User: The target is a DUF4240 domain-containing protein from a Planctomycetota bacterium.

Target sequence: MTKDEFWALITLLDAQALDSEVEDGEADPVTEPLIKALASLPEQEITAFDDLMSEFLYDLDGEAWAQHAGVSGQFEDLFLYCRCVVVASGREAYAGVFSDPTAMPAGMEFERLLDVPALAWKRKTGQEYEHTPKYSLEMRANQENWSY

Starting minibinder: MSRKEAQKQGTERFIKIIDKIQEELDKFFAENPNLTLEQLEIVGLVSNGFIRRIKRVLNKAKKSKNPEKYLAELDDLNEKGIKQFAKNLKKIVQ

Modelled complex:
């Protein structure tokens, strides 16, 4: 999977509904078109998507973005969920935030993005997902981007 | 391990983590009786964010062919995760 293909798939998210809520056990209408598209691809594309997603999230793991994420930037879980919004917002939004951390979508969360590869894998194979993404999603894992 | 045994062990670990979260919250509220509305809102955001992470790991433990990996992750959350959660609560009032 190329980066261009990754961003093309991201456009299948309903960007206007990122703040919607979904009941446990119900299908998520925001992620469902993306999950369907991934499940139609070879299995290797699902794990490649997960690796690229982890790379884009890892590249936003830095104090420059945390300092402009408001409250979200102070706490590990909230910072990850905020970074998920940047990825889910698409290529142009991601590039804008990457080059200008003041554009961080402070207070927004979209951790449902994190479940997409596993749900697509289950949809395609009928089996549970065991792949570990290439990059760590933990706050401060990208040590070069932090002074402390 | 059987699926039923993985679900049982996962649920037991989840309950222990939730109990520790409640203990930390009770201690935090006792130590900080005059929280602002803004601080209380942040307590909710931090707590719910952590609980959502724990639930995602629990769901993997219940469904995985290799539940031992995710049960170990729950054990890490019960120790290191709780320590970080307590540290996060302190940041709210400092």
């Amino acid at each position: 999977m190329t980066k261009d293909e990754f961003w093309a798939l991201i456009t299948l998210l309903d960007a206007q509904a990122l703040d919607s809520e979904v009941e446990d056990g119900e299908a998520d209408p925001v992620t469902e078109p993306l999950i369907k598209a991934l499940a139609s691809l070879p299995e290797q594309e699902i794990t490649a998507f997960d690796d690229l997603m982890s790379e884009f999230l890892y590249d936003l793991d830095g104090e420059a973005w945390a300092q402009h994420a408001g409250v979200s930037g102070q706490f590990e879980d909230l910072f990850l969920y905020c970074r998920c919004v940047v990825v889910a917002s698409g290529r142009e939004a991601y590039a804008g935030v990457f080059s200008d951390p003041t554009a961080m979508p402070a207070g927004m969360e979209f951790e449902r993005l994190l479940d997409v590869p596993a749900l697509a894998w289950k949809r395609k194979t009928g089996q549970e997902y065991e792949h570990t993404p290439k990059y760590s999603l933990e706050m401060r894992a990208n040590q070069e981007n932090w002074s402390y | 391990m059987s699926r039923k045994e993985a679900q049982k062990q996962g649920t037991e670990r989840f309950i222990k983590i939730i109990d520790k979260i409640q203990e930390e919250l009770d201690k935090f509220f006792a130590e900080n009786p005059n929280l602002t509305l803004e601080q209380l809102e942040i307590v909710g955001l931090v707590s719910n964010g952590f609980i959502r992470r724990i639930k995602r790991v629990l769901n993997k433990a219940k469904k995985s062919k290799n539940p031992e990996k995710y049960l170990a992750e729950l054990d890490d959350l019960n120790e290191k995760g709780i320590k970080q959660f307590a540290k996060n609560l302190k940041k709210i009032v400092q």

Advisor: All structures and outcomes here come from computer prediction, and none has been checked by experiment.

User: What do L45F and Q84F do to the binder?

Advisor: Predicted affinity falls sharply. Leu45, in helix 2, only grazes the target's Leu78, while Gln84, in helix 3, rests against the target's Glu76 and hydrogen-bonds to it. The variant cannot be placed reliably. Phenylalanine cannot keep that bond, and its bulk may be awkward at either site. The starting sequence remains the working design.

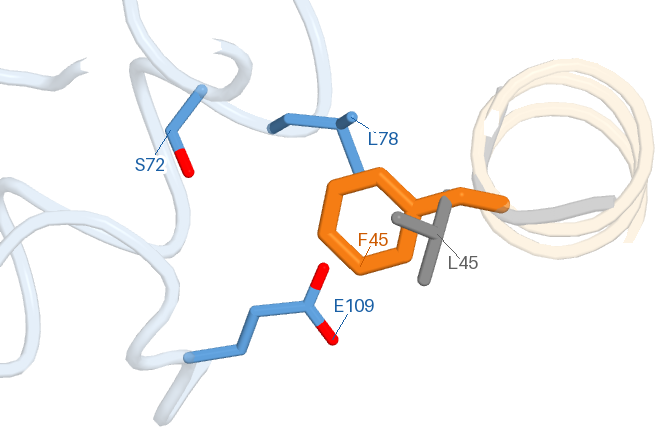
L45F overlaid on the earlier pose near Ser72, Leu78 and Glu109, with the old side chain gray, the new one orange and target residues blue. Each close-up shows one of several predicted models, with close polar atoms joined by dashes; a bond that most other predictions lack is treated as absent in the text.

User: What about I18M in helix 1 with N48S in helix 2?

Advisor: This is a better predicted binder, and it becomes the working design. Neither position holds a steady target contact before or after. Elsewhere, the binder's Arg52 now lies against the target's Tyr81, so the swaps may subtly adjust how helix 2 sits, though their effects cannot be separated.

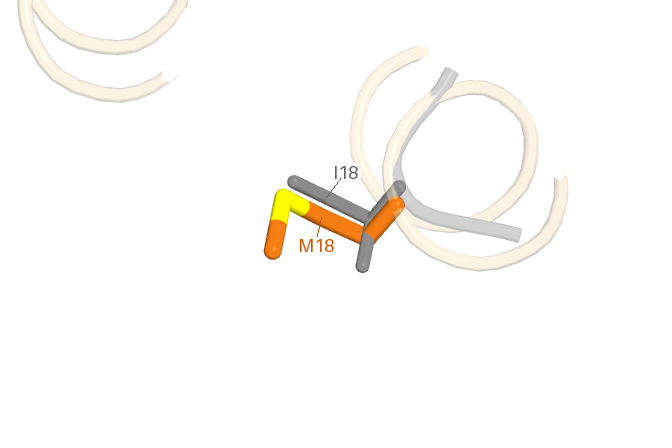
I18M, with no target residue close enough to draw.

User: How do M18I, G49A and E73K compare with that?

Advisor: Predicted affinity is essentially unchanged, so the working design stays. Gly49, in helix 2, hydrogen-bonds through its backbone to the target's Tyr81. Alanine instead packs against Tyr81 and neighboring Leu78, while the binder's Arg52 loses its Tyr81 contact. A methyl group seems to fit here, perhaps trading one interaction for another. Position 18 and position 73, in helix 3, make no lasting target contact either way.

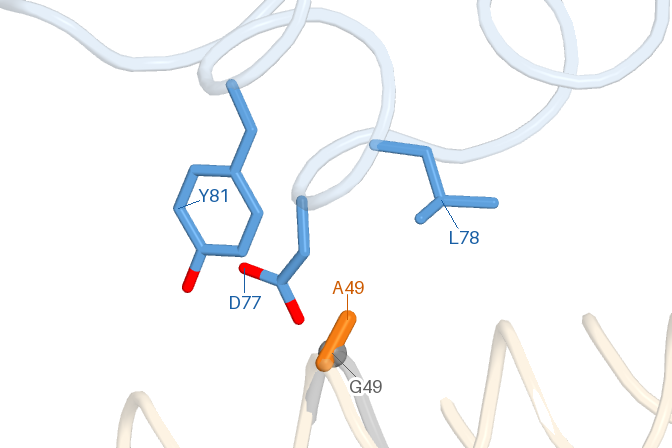
G49A beside the target's Asp77, Leu78 and Tyr81.

User: And if the step is R52N, K69N and N88H?

Advisor: The result is a much poorer predicted binder, and it is set aside. Arg52 forms salt bridges from helix 2 to the target's Glu109 and Glu111 and packs against Tyr81 and Glu111. Short, neutral asparagine keeps only a hydrogen bond to Glu111. In helix 3, His88 still touches the target's Phe75 but lacks Asn88's hydrogen bond to Glu76, and position 69 loses its faint contact with Glu130 and Thr132.

The binder's Arg53 gains a salt bridge to Glu76, and its Lys91 a hydrogen bond to the Gln74 backbone, but the lost interactions probably matter more.

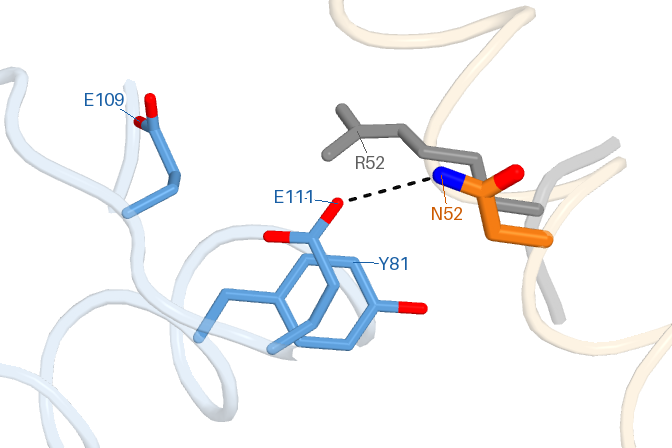
R52N with the target's Tyr81, Glu109 and Glu111.

User: What happens with F50P, R52K and K65R?

Advisor: They are expected to hurt badly and are not kept. No dependable pose emerges. Phe50 only brushes the target's Asp77, but proline in the middle of helix 2 could distort the segment carrying Gly49 and Arg52. Lys52 keeps the charge without arginine's broad, flat hydrogen-bonding tip. Lys65, in a binder loop, merely skims the target's Gln127 and Glu130.

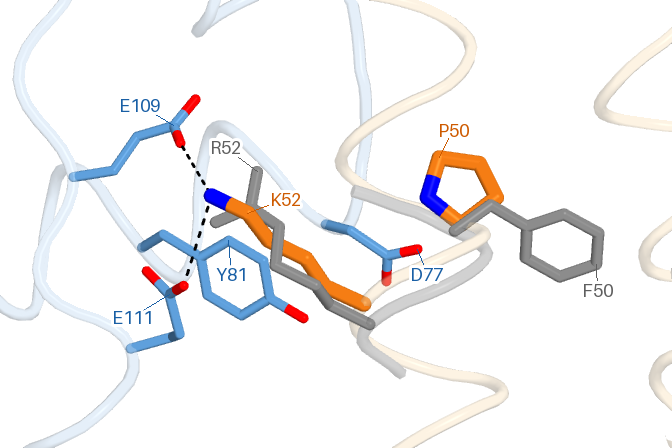
R52K and F50P near the target's Asp77, Tyr81, Glu109 and Glu111.

User: Where do G49F, I54A and N88D lead?

Advisor: To a steep fall in predicted affinity, so the working design stands. The variant's placement is uncertain. A phenyl ring may not fit where Gly49 approaches the target's Tyr81, and aspartate puts a negative charge where Asn88 bonds to the target's acidic Glu76. Ile54 has no steady target contact, though trimming it could loosen the support for helix 2.

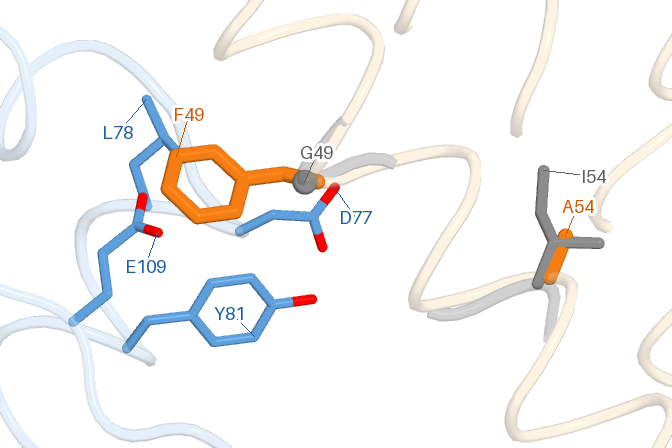
G49F and I54A overlaid on the earlier pose, with the target's Asp77, Leu78, Tyr81 and Glu109.

User: Suppose L45F is paired with K65E.

Advisor: That makes a poorer predicted binder, which is not carried forward. Phe45 just grazes the target's Leu78, as leucine does. Glu65 gains a salt bridge to the target's Lys122 and a backbone hydrogen bond to Glu128, but it also presses against that glutamate, bringing like charges together.

The binder's Ser64 shifts its hydrogen bond from Glu130 to Glu128, its Lys63 leaves Glu128, and its Arg52 leaves Tyr81. Repulsion and lost packing may outweigh the new bonds.

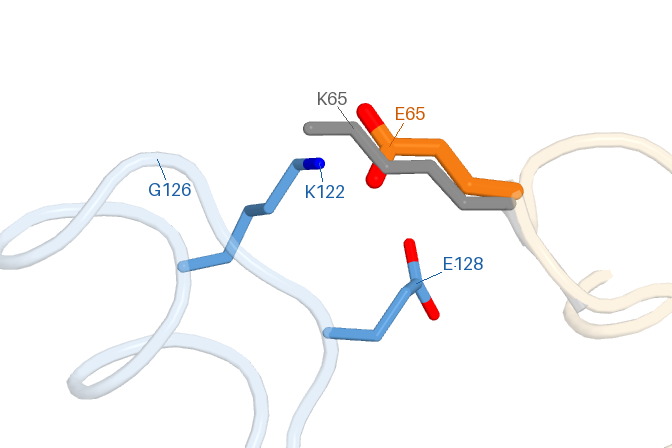
K65E near the target's Lys122, Gly126 and Glu128, with the old binder overlaid on the new pose.

User: What about I42Y with K65H?

Advisor: Predicted affinity falls a long way, and neither swap is kept. Ile42, in helix 2, packs against the target's Val71 and Phe75, whereas tyrosine reaches only Val71. That hydrophobic patch may suit a compact, branched side chain better. His65 touches the target's Glu128 only lightly, and the binder's Lys63 and Ser64 change contacts as they do with K65E, so the loop may contribute too.

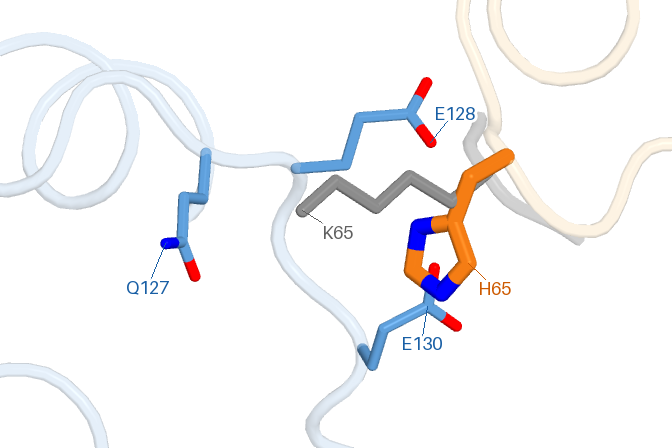
K65H near the target's Gln127, Glu128 and Glu130.

User: How do G10A and E73A fare?

Advisor: They are expected to help, and both join the working design. Contacts don't explain it, since neither position engages the target with its old or new residue. Alanine favors helices, especially compared with glycine, so a steadier helix 1, and perhaps helix 3, is a plausible reason.

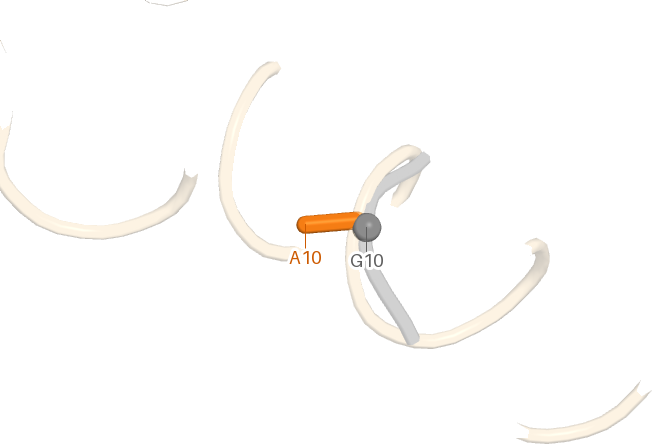
G10A, with no target residue within drawing range.

User: And A10G, M18I and S48N together?

Advisor: Predicted affinity falls, so the working design keeps Ala10, Met18 and Ser48. These swaps restore starting residues in helices 1 and 2, and none of the positions has a steady target contact in either form. The effect may come through the binder's own fold.

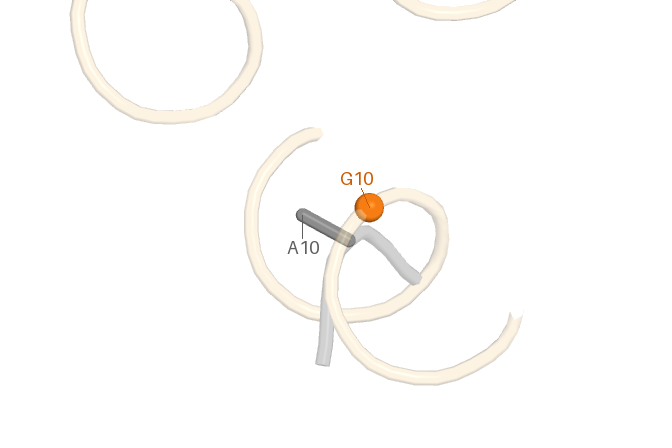
A10G, with no target residue near enough to show.

User: What is the effect of G49H and I92Q?

Advisor: This is a far poorer predicted binder, with no trustworthy pose, and it is dropped. Histidine brings a ring to the spot where Gly49 meets the target's Tyr81. Ile92, in helix 3, packs against the target's Phe75, and polar glutamine is probably a worse partner for that aromatic surface. Either could be responsible.

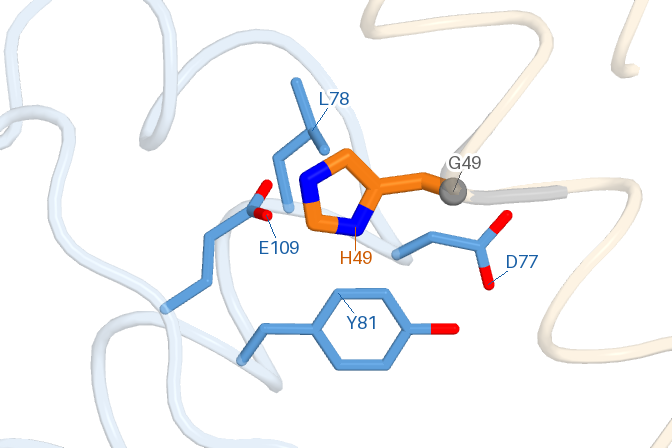
G49H overlaid on the earlier pose beside the target's Asp77, Leu78, Tyr81 and Glu109.

User: What if helix 2 takes I42V, L45F and G49N?

Advisor: The combination is expected to hurt severely and is left behind. How it would dock is unclear. Valine shortens the side chain that reaches the target's Val71 and Phe75, phenylalanine adds bulk near Leu78, and asparagine may crowd Tyr81. Every variant so far with something larger than alanine at 49 fares badly, though always alongside other swaps.

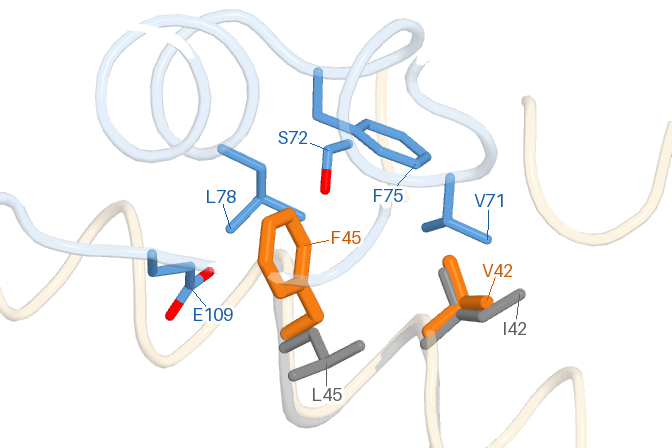
I42V and L45F overlaid on the earlier pose, with the target's Val71, Ser72, Phe75, Leu78 and Glu109.

User: How about R52K with R53E?

Advisor: Predicted affinity falls drastically, leaving the working design as it is. The prediction settles on no clear arrangement. Arg53, in helix 2, packs against the target's Asp77 and forms a salt bridge with it, so glutamate would likely turn attraction into repulsion. Lys52 may also bridge the target's Glu109 and Glu111 less well than arginine.

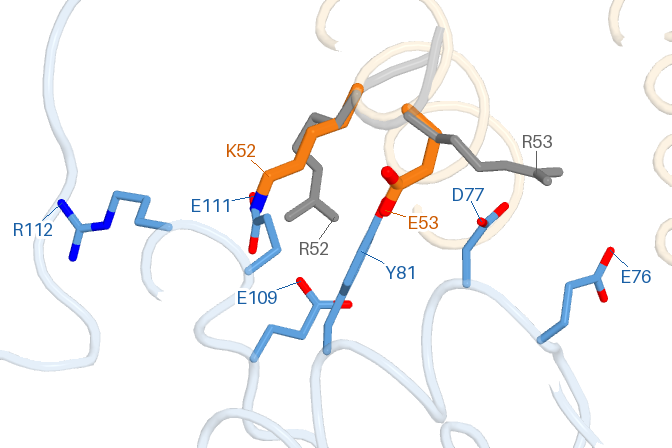
R52K and R53E overlaid on the earlier pose, facing the target's Glu76, Asp77, Tyr81, Glu109 and Glu111.

User: And R53E with L45M?

Advisor: This too is a much poorer predicted binder without a reliable pose, and it is discarded. Arg52 is intact here, and methionine is a mild replacement for a leucine that scarcely meets the target's Leu78. That points toward the charge reversal opposite Asp77, although R53E is not tested alone.

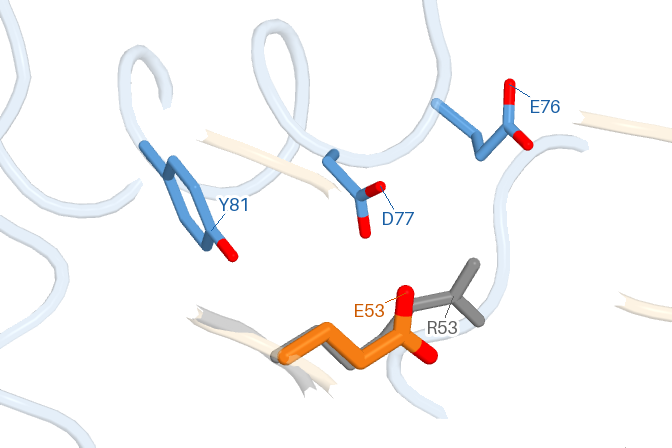
R53E overlaid on the earlier pose near the target's Glu76, Asp77 and Tyr81.

User: What do F28L, N34D and K62M do?

Advisor: Predicted affinity rises, and all three enter the working design. Position 28 is in helix 1, 34 in the following loop and 62 in helix 2, and none contacts the target steadily before or after. The binder's Lys91 gains a hydrogen bond to the backbone of the target's Gln74, suggesting a small indirect adjustment that cannot be credited to one swap.

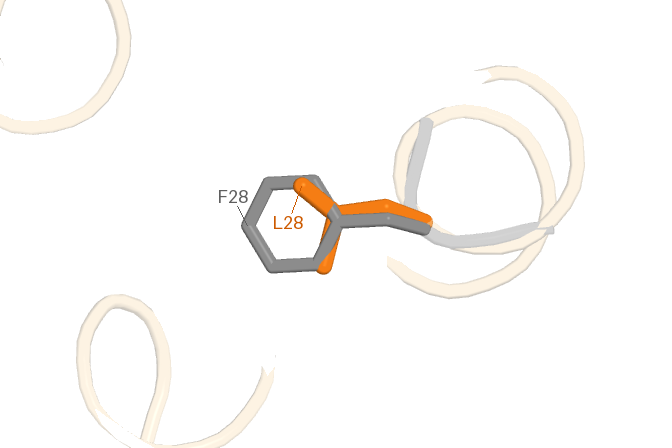
F28L, with no target residue close enough to appear.

User: Which design comes out best overall?

Advisor: The one just reached, a far better predicted binder than the start, with a confidently modelled interface. It carries G10A, I18M, F28L, N34D, N48S, K62M and E73A.

Final sequence: MSRKEAQKQATERFIKIMDKIQEELDKLFAENPDLTLEQLEIVGLVSSGFIRRIKRVLNKAMKSKNPEKYLAALDDLNEKGIKQFAKNLKKIVQ

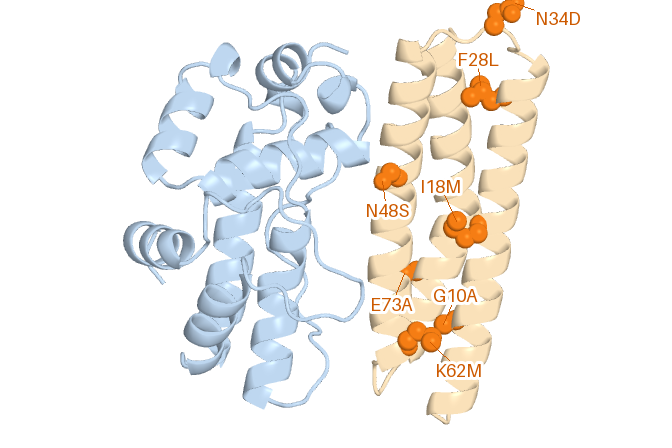
The final complex, with the target pale blue, the binder pale orange and side chains that differ from the start as orange spheres.

User: So what does this target want from a binder?

Advisor: The predictions favor hydrophobic packing around the target's Phe75, supplied by the binder's Ile42, Val46 and Ile92, with Ile42 also reaching Val71. The binder's Asn88 and Lys91 flank that ring and hydrogen-bond to Glu76 and the Gln74 backbone, respectively. Position 49 appears to need glycine or alanine beside the target's Tyr81.

They also favor positive side chains along helix 2: Arg52 for the target's Glu109 and Glu111, Arg53 for Asp77 and, in the final design, Lys55 for Asp24, with Arg56 hydrogen-bonding to Tyr81.

Although swaps are only tested in combination, the predictions argue against bulk at 49, aromatic rings at 42 or 45, acids at 53, 65 or 88, a polar residue at 92, proline in helix 2 and replacing Arg52. Every predicted gain comes from leaving the contact residues in place and changing positions that have no steady contact with the target.